# Designing a nanobody against an ASCH domain protein

The target is an ASCH domain-containing protein from Actinomycetota, possibly one domain of a longer chain.

Target sequence: MLELGLPGSHRARLNALVMAQQKTATAGLWDEYLEEGELVEEVGEHLYLVNDLGEPIGEIEVTRVDIRKFKDVDLEFALAEGESFEDIEHWRKEHRAFWSANAEPEMQSAGHEGWRITNESLVVCVWFRLVKRNS

Starting nanobody sequence: EVQLVESGGGLVQPGGSLRLSCTTSTSISRFDLTGWYRQAPGKQRELVASISKSGTTKYADSMKGRFTISRDNARNTVFLEMNNLTTEDTAVYYCNALRLLDPDLARGYWGQGTQVTVSS

Folding the sequences together gives this model.
Amino acid sequence: MLELGLPGSHRARLNALVMAQQKTATAGLWDEYLEEGELVEEVGEHLYLVNDLGEPIGEIEVTRVDIRKFKDVDLEFALAEGESFEDIEHWRKEHRAFWSANAEPEMQSAGHEGWRITNESLVVCVWFRLVKRNS
Amino acid sequence: EVQLVESGGGLVQPGGSLRLSCTTSTSISRFDLTGWYRQAPGKQRELVASISKSGTTKYADSMKGRFTISRDNARNTVFLEMNNLTTEDTAVYYCNALRLLDPDLARGYWGQGTQVTVSS
């Protein structure tokens, strides 16, 4: 299952970008995959794109997975992730700010004292394509 | 592993009241959105109520005024107070919690559900 944003206007906008084939990638933190006990997506894996009720509205296929250092995430990925990033420094600024505010407290409360987002942090870069619309 | 456990369901007569509880296995304050959904037999799942990390609430139109969602961070619990129940409220009630992992990516968790039956 692929859940984009929070239910409401943000999810609707992000889902529309996927449905228009303008959003073809998403990012995650390697350390959060480990803490949650989740497997990294695999090439060829199908995921349901879901609405506010958790109901499938389409299906994506994972086409590429890269694990890169935060400092090594490139513009090609940043553009594929969403239309709001015009250069890689904008992507880094937004994601550092987001993960400092959200991932750091969660990792520390999970027992990883002193955990911080750094340039060496591993980012799971997942690339995908839309394969079905349930409209 | 995050687990959500619902309780407080059961059989109640029309006009009665119930309080549902959903307890999380981790700090509830980590979730950006928590809430209650329901599904009656043969019906689509629907939102009942949600509450954000900041305390902002949302209710489906048909529940407004009868149902109240609240959160107790110290107990890691979300509550649904249901008043003036009718047979139309008979459903399985599910707790849901959702956390943003990235500005565009979320992770959601569901409980197993608790049955609410409104019958004479």

The site combines the target's N-terminal stretch, a short strand at Thr26–Gly28, helical residues including His95, Phe98 and Trp99, and many glutamates. The nanobody engages it mainly through CDR3. Numbering is sequential along each chain, following no antibody scheme.

All structures and binding changes here are computed, not measured. Each variant is compared with the working design, initially the starting nanobody. Mutations are always in the nanobody.

## 1. Position 105

What happens with threonine in place of Leu105 in CDR3?

Result: Predicted affinity decreases, and leucine stays. Leucine grazes the target's N-terminal stretch and strand, whereas threonine hydrogen-bonds to target Thr26. Salt bridges also rearrange elsewhere, leaving the cause uncertain.

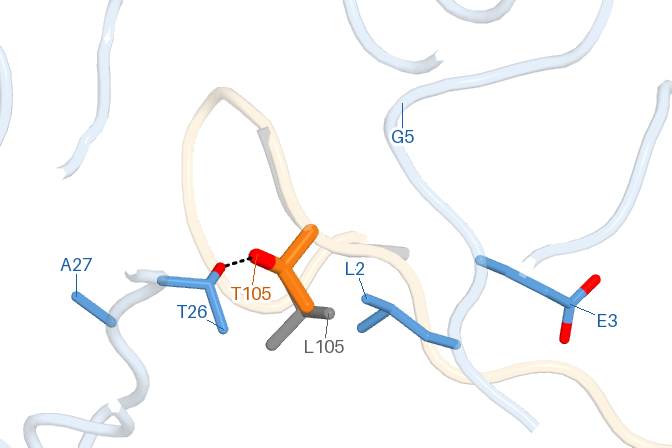
Threonine in place of Leu105 near target Glu3 and Thr26, with the old side chain gray, the new one orange and target residues blue. Each close-up shows one of several predicted models, with close polar atoms joined by dashes; the text goes by what most predictions agree on, which may be fewer bonds.

## 2. Positions 32 and 102

What follows from asparagine in place of Asp32 in CDR1 and threonine in place of Asp102 in CDR3?

Result: Predicted affinity increases, and both mutations enter the working design. Residue 32 still touches target Leu6. Aspartate at 102 hydrogen-bonds to target His95 but sits near the like-charged Glu81; threonine instead rests against target Trp99. Removing negative charge plausibly suits this acidic site, though neither mutation can be credited alone.

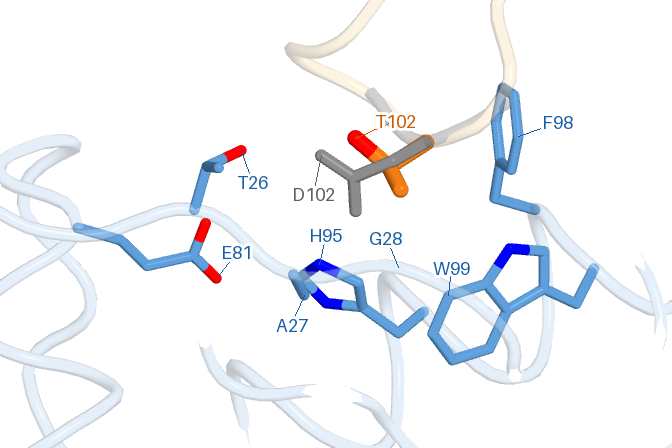
Threonine in place of Asp102, with target Glu81, His95 and Trp99.

## 3. Position 102

How does valine fare in place of Thr102?

Result: Predicted affinity decreases sharply, so threonine remains. Threonine lies against target Trp99, but with valine the complex cannot be modelled reliably. Valine merely exchanges a hydroxyl for a methyl, and no contacts are available to explain the drop.

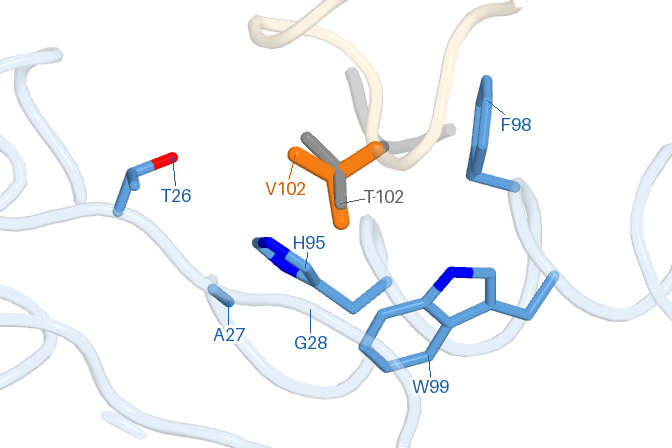
Valine in place of Thr102, with target His95, Phe98 and Trp99.

## 4. Position 103

What does lysine do in place of Pro103 in CDR3?

Result: There is a large decrease in predicted affinity, and proline stays. Proline nestles against target Glu94, His95 and Phe98, its backbone hydrogen-bonded to target His10. Lysine loses the His95 contact but keeps the rest and adds a salt bridge to Glu94. Proline's rigid ring may shape the loop in a way that charge pairing cannot replace.

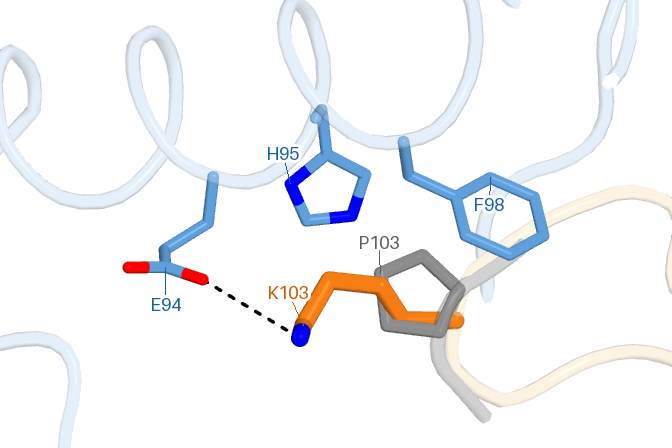
Lysine in place of Pro103, with target Glu94, His95 and Phe98.

## 5. Position 103

And tyrosine in place of Pro103?

Result: Predicted affinity decreases steeply, and the variant is dropped. The bond to target His10 survives, but proline's packing disappears and the nanobody shifts. Asp104 loses its backbone bond to target Gly5, and Ala106 its packing against target Glu3. The bulky ring probably fits poorly here.

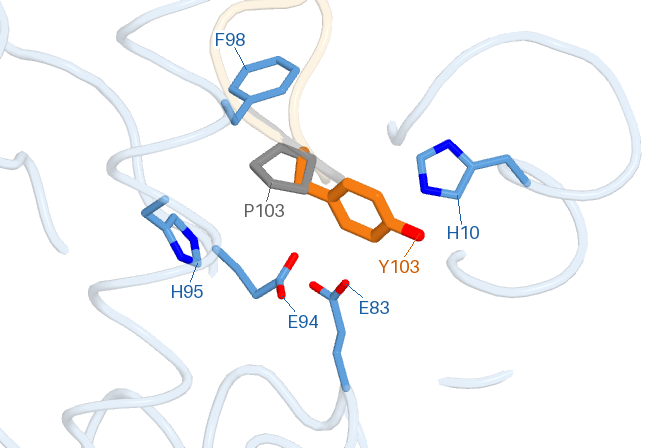
Tyrosine in place of Pro103, with target His10, His95 and Phe98.

## 6. Positions 101 and 105

What comes of tyrosine in place of Leu101 and glutamate in place of Leu105, both in CDR3?

Result: The pair decreases predicted affinity, so both leucines remain. Tyrosine keeps the backbone bond to target Trp99, contacts target Glu32 and hydrogen-bonds to target Glu36. Glutamate touches target Leu2 and bonds to Thr26, but approaches target Glu41. Repulsion may outweigh the gains, although the mutations' effects cannot be separated.

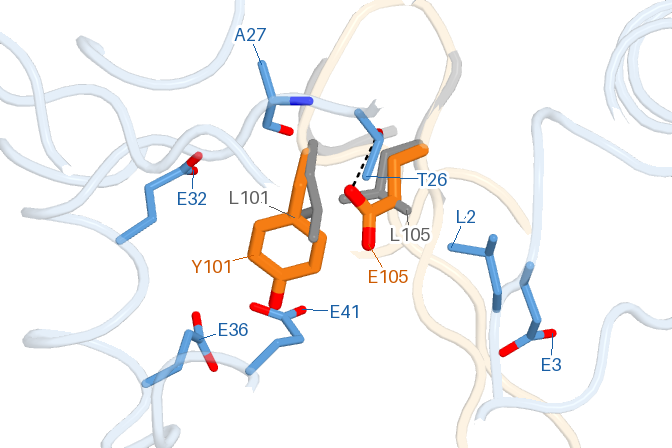
Tyrosine in place of Leu101 and glutamate in place of Leu105, with target Thr26, Glu36 and Glu41.

## 7. Position 104

What is the effect of phenylalanine in place of Asp104 in CDR3?

Result: Predicted affinity is essentially unchanged, and aspartate stays. Phenylalanine gives up a salt bridge to target Lys23 and a hydrogen bond to Thr26, but escapes the charges of target Glu81 and Glu83 and reaches Phe85. These changes may cancel, while the backbone bond to target Gly5 persists.

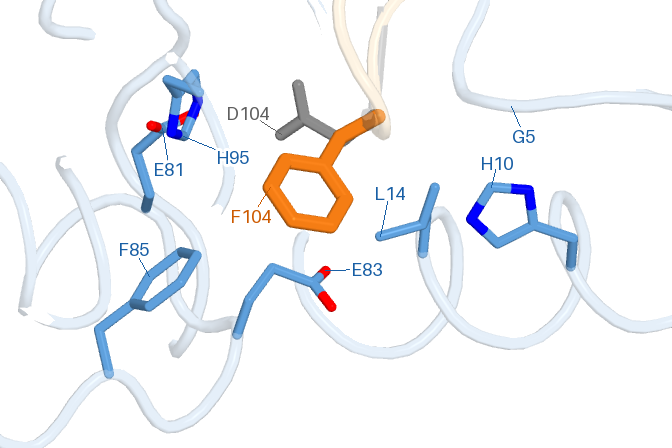
Phenylalanine in place of Asp104, with target Leu14, Glu83 and Phe85.

## 8. Positions 103 and 107

What about asparagine in place of Pro103 and tyrosine in place of Arg107 in CDR3?

Result: A large decrease in predicted affinity rules out the pair. Asparagine keeps target His10 and Phe98 but loses Glu94 and His95. Tyrosine replaces arginine's salt bridge to target Glu38 with a hydrogen bond and packing. The drop echoes the other proline replacements, though either mutation could contribute.

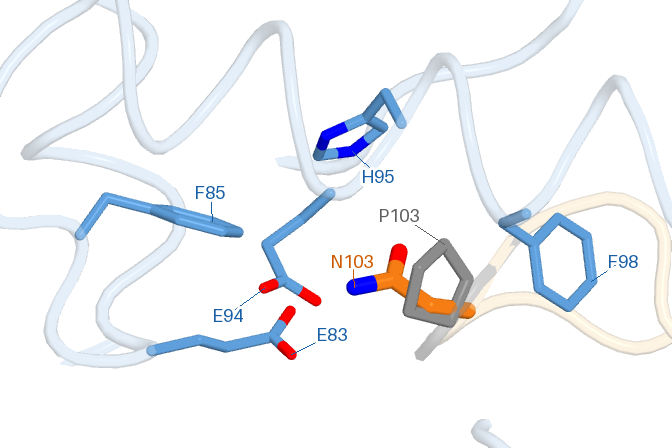
Asparagine in place of Pro103, with target Glu94, His95 and Phe98.

## 9. Positions 33 and 106

What happens with glutamate in place of Leu33 in CDR1 and leucine in place of Ala106 in CDR3?

Result: Predicted affinity decreases, and neither is kept. Glutamate loses leucine's contact with target Pro7 and only brushes Leu6. Leucine at 106 extends to target Gly5 and Leu6, but Gly108 loses its bond to target Glu3, and framework Tyr37 leaves target Leu53. Lost nonpolar contact or crowding could be responsible.

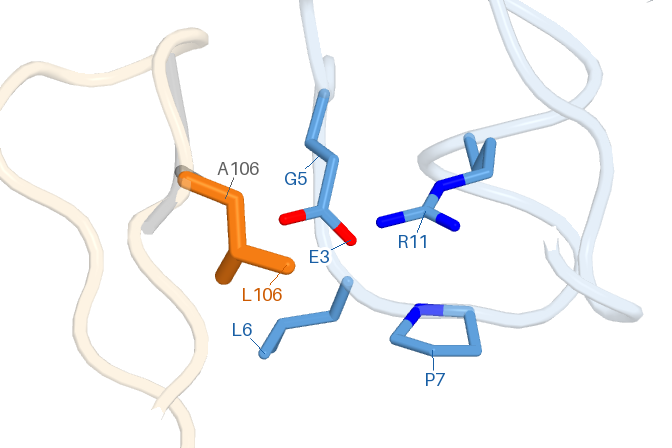
Leucine in place of Ala106, with target Glu3, Gly5 and Leu6.

## 10. Position 108

How does serine fare in place of Gly108 in CDR3?

Result: Predicted affinity increases, and serine joins the working design. Glycine hydrogen-bonds to target Glu3 through its backbone alone. Serine preserves that bond and engages Glu3 with its hydroxyl too, which likely accounts for the gain.

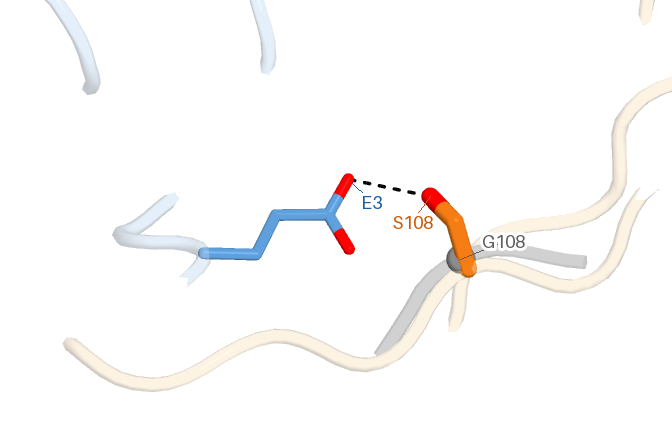
Serine in place of Gly108, with target Glu3.

## 11. Position 109

What does isoleucine do in place of Tyr109 in CDR3?

Result: Predicted affinity holds level, and tyrosine is retained. Tyrosine hydrogen-bonds to target Glu36, whereas isoleucine makes no lasting contact. That bond seems to contribute little.

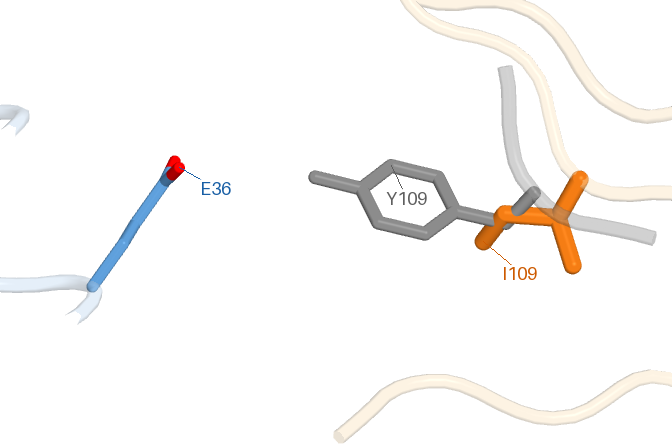
Isoleucine in place of Tyr109, with target Glu36.

## 12. Positions 101 and 106

What follows from valine in place of Leu101 and serine in place of Ala106?

Result: Together they decrease predicted affinity and are set aside. Both keep their backbone bonds, to target Trp99 and Glu3 respectively, and serine adds a hydrogen bond to the backbone of target Gly5. The contacts do not explain the loss.

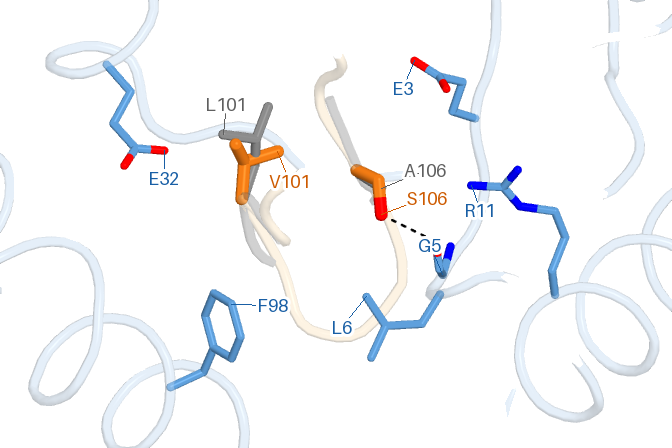
Valine in place of Leu101 and serine in place of Ala106, with target Glu3, Gly5 and Phe98.

## 13. Positions 32 and 107

What comes of threonine in place of Asn32 and lysine in place of Arg107?

Result: No clear change in predicted affinity appears, so the working design stands. Threonine sits more closely against target Leu6, and lysine preserves the salt bridge to target Glu38. Either positive side chain appears adequate.

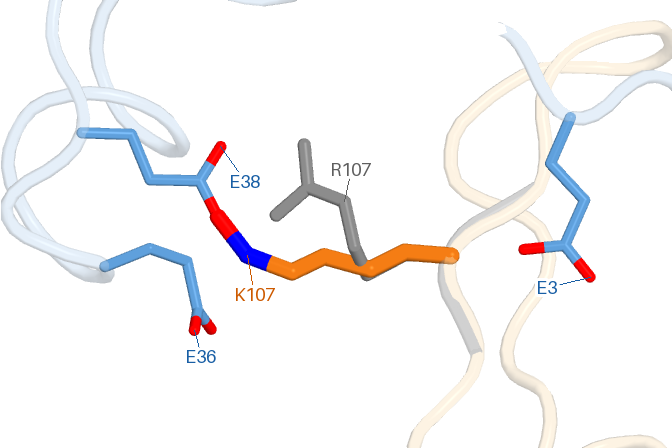
Lysine in place of Arg107, with target Glu36 and Glu38.

## 14. Position 108

What about methionine in place of Ser108?

Result: Predicted affinity decreases, and serine stays. Methionine keeps the backbone bond to target Glu3 but substitutes packing for the hydroxyl's hydrogen bond. Pro103 also loses its bond to target His10. A small polar group seems the better partner for Glu3.

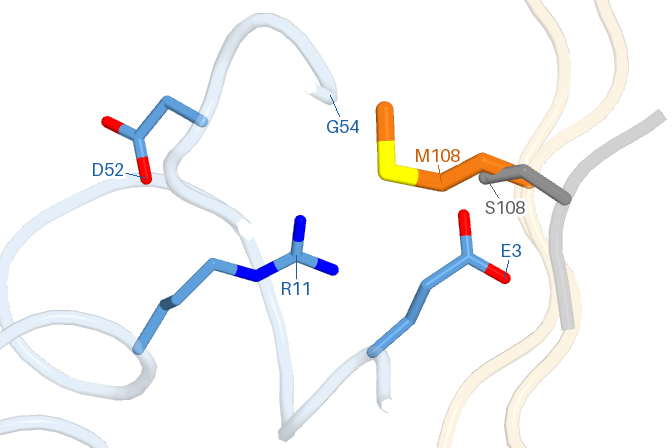
Methionine in place of Ser108, with target Glu3, Arg11 and Asp52.

## 15. Position 102

What is the effect of alanine in place of Thr102?

Result: Predicted affinity barely moves, and threonine is kept. Alanine still contacts target Trp99, although Pro103 loses its bond to target His10. Threonine's hydroxyl therefore looks dispensable, so its absence alone cannot explain the valine result.

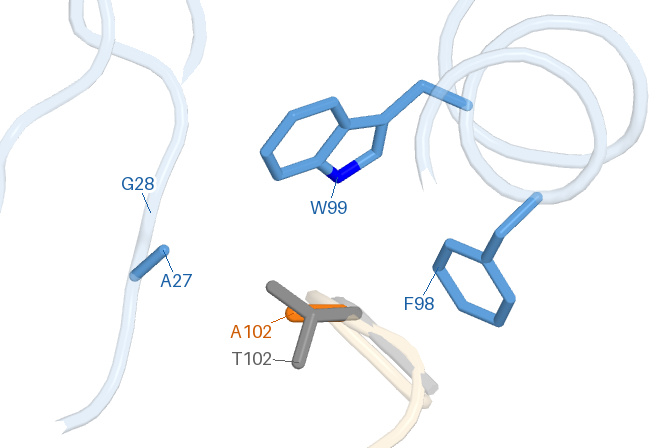
Alanine in place of Thr102, with target Ala27, Phe98 and Trp99.

## 16. Positions 102 and 108

What happens with histidine in place of Thr102 and glycine in place of Ser108?

Result: Predicted affinity decreases greatly, and both are rejected. Histidine keeps target Trp99, reaches Ala27 and hydrogen-bonds to target Glu81 and His95. Glycine forfeits the favorable hydroxyl bond to target Glu3, which probably explains part of the drop. Histidine may also be too large despite its added contacts.

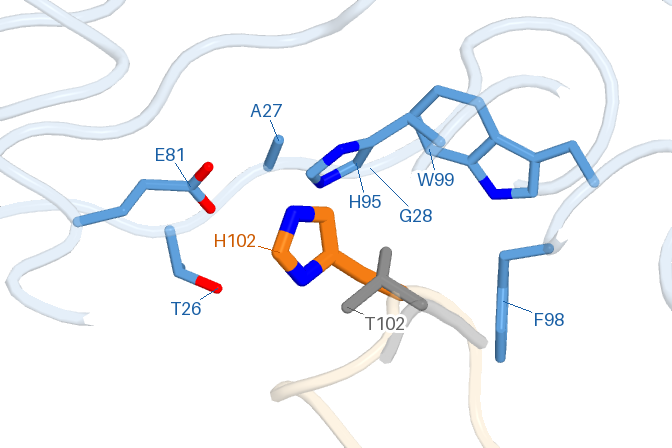
Histidine in place of Thr102, with target Glu81, His95 and Trp99.

## 17. Position 101

How does arginine fare in place of Leu101?

Result: Predicted affinity stays much as it was, and leucine remains. Arginine keeps the backbone bond to target Trp99 and adds a salt bridge to target Glu38. Arg107 already pairs with that glutamate, perhaps leaving little to gain.

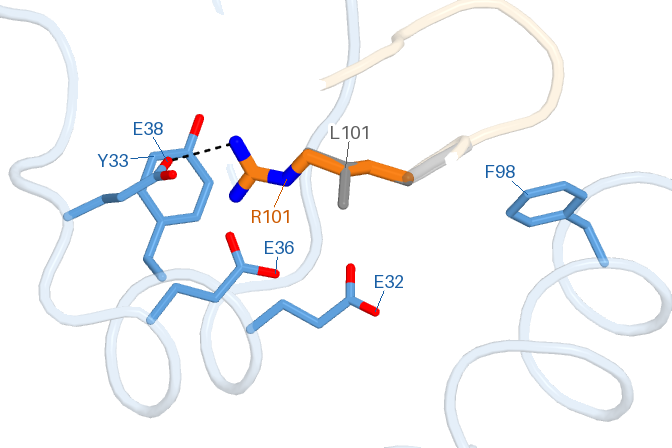
Arginine in place of Leu101, with target Glu32, Glu36 and Glu38.

## 18. Position 104

What does glutamate do in place of Asp104?

Result: The mutation leaves predicted affinity essentially unaltered and is not adopted. Glutamate loses the salt bridge to target Lys23 and clears target Glu83, while staying near Glu81. Like phenylalanine, it preserves the backbone bond to target Gly5 and contact with Leu14, which may matter more than charge.

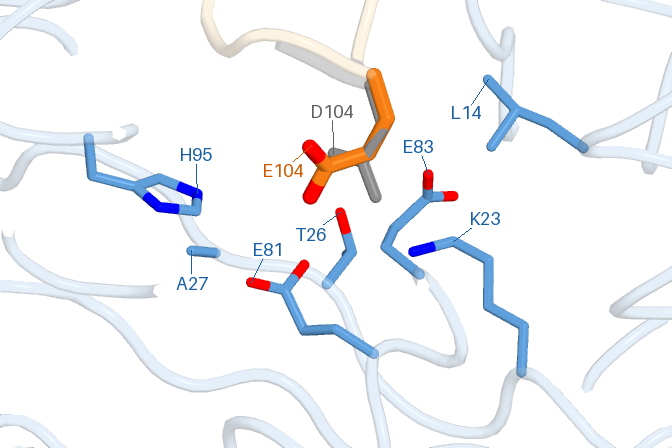
Glutamate in place of Asp104, with target Leu14, Lys23 and Glu81.

## The final design

The best design is variant 10, with asparagine in place of Asp32, threonine in place of Asp102 and serine in place of Gly108. Its interface is confidently modelled, and predicted affinity increases greatly over the start.

Final sequence: EVQLVESGGGLVQPGGSLRLSCTTSTSISRFNLTGWYRQAPGKQRELVASISKSGTTKYADSMKGRFTISRDNARNTVFLEMNNLTTEDTAVYYCNALRLLTPDLARSYWGQGTQVTVSS

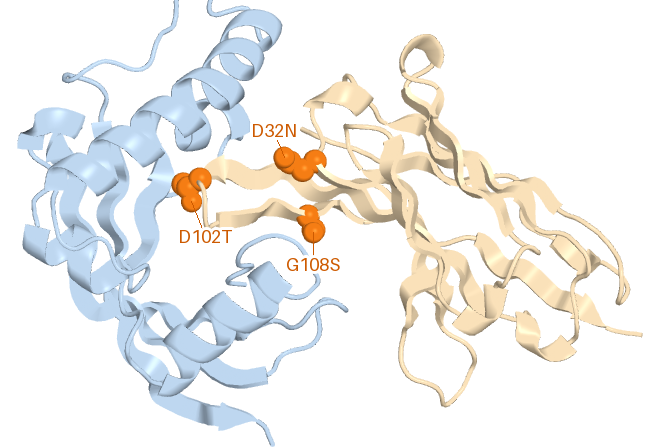
The final complex, target pale blue and nanobody pale orange, with side chains that differ from the start as orange spheres.

## What this target wants

The predictions favor a CDR3 whose backbone bonds to target Trp99, Gly5 and Glu3 through positions 101, 104 and 106–108. They favor proline at 103 against the target helix, threonine or alanine at 102 beside Trp99, and serine at 108 for Glu3. Leucine is favored over threonine at 105, and either arginine or lysine appears to serve at 107 opposite target Glu38. Positions 104 and 109 tolerate the substitutions tried.

The nanobody's Arg30 and Arg99 also pair with target glutamates, while Tyr37, Leu98 and Leu100 supply nonpolar contact, though none of these is varied.

The predictions disfavor replacing Pro103, valine at 102 and methionine at 108. Evidence from paired mutations also cautions against histidine at 102, enlarging Ala106, and acidic residues at 32, 33, 102 or 105. An added hydrogen bond or salt bridge is no guarantee of higher predicted affinity.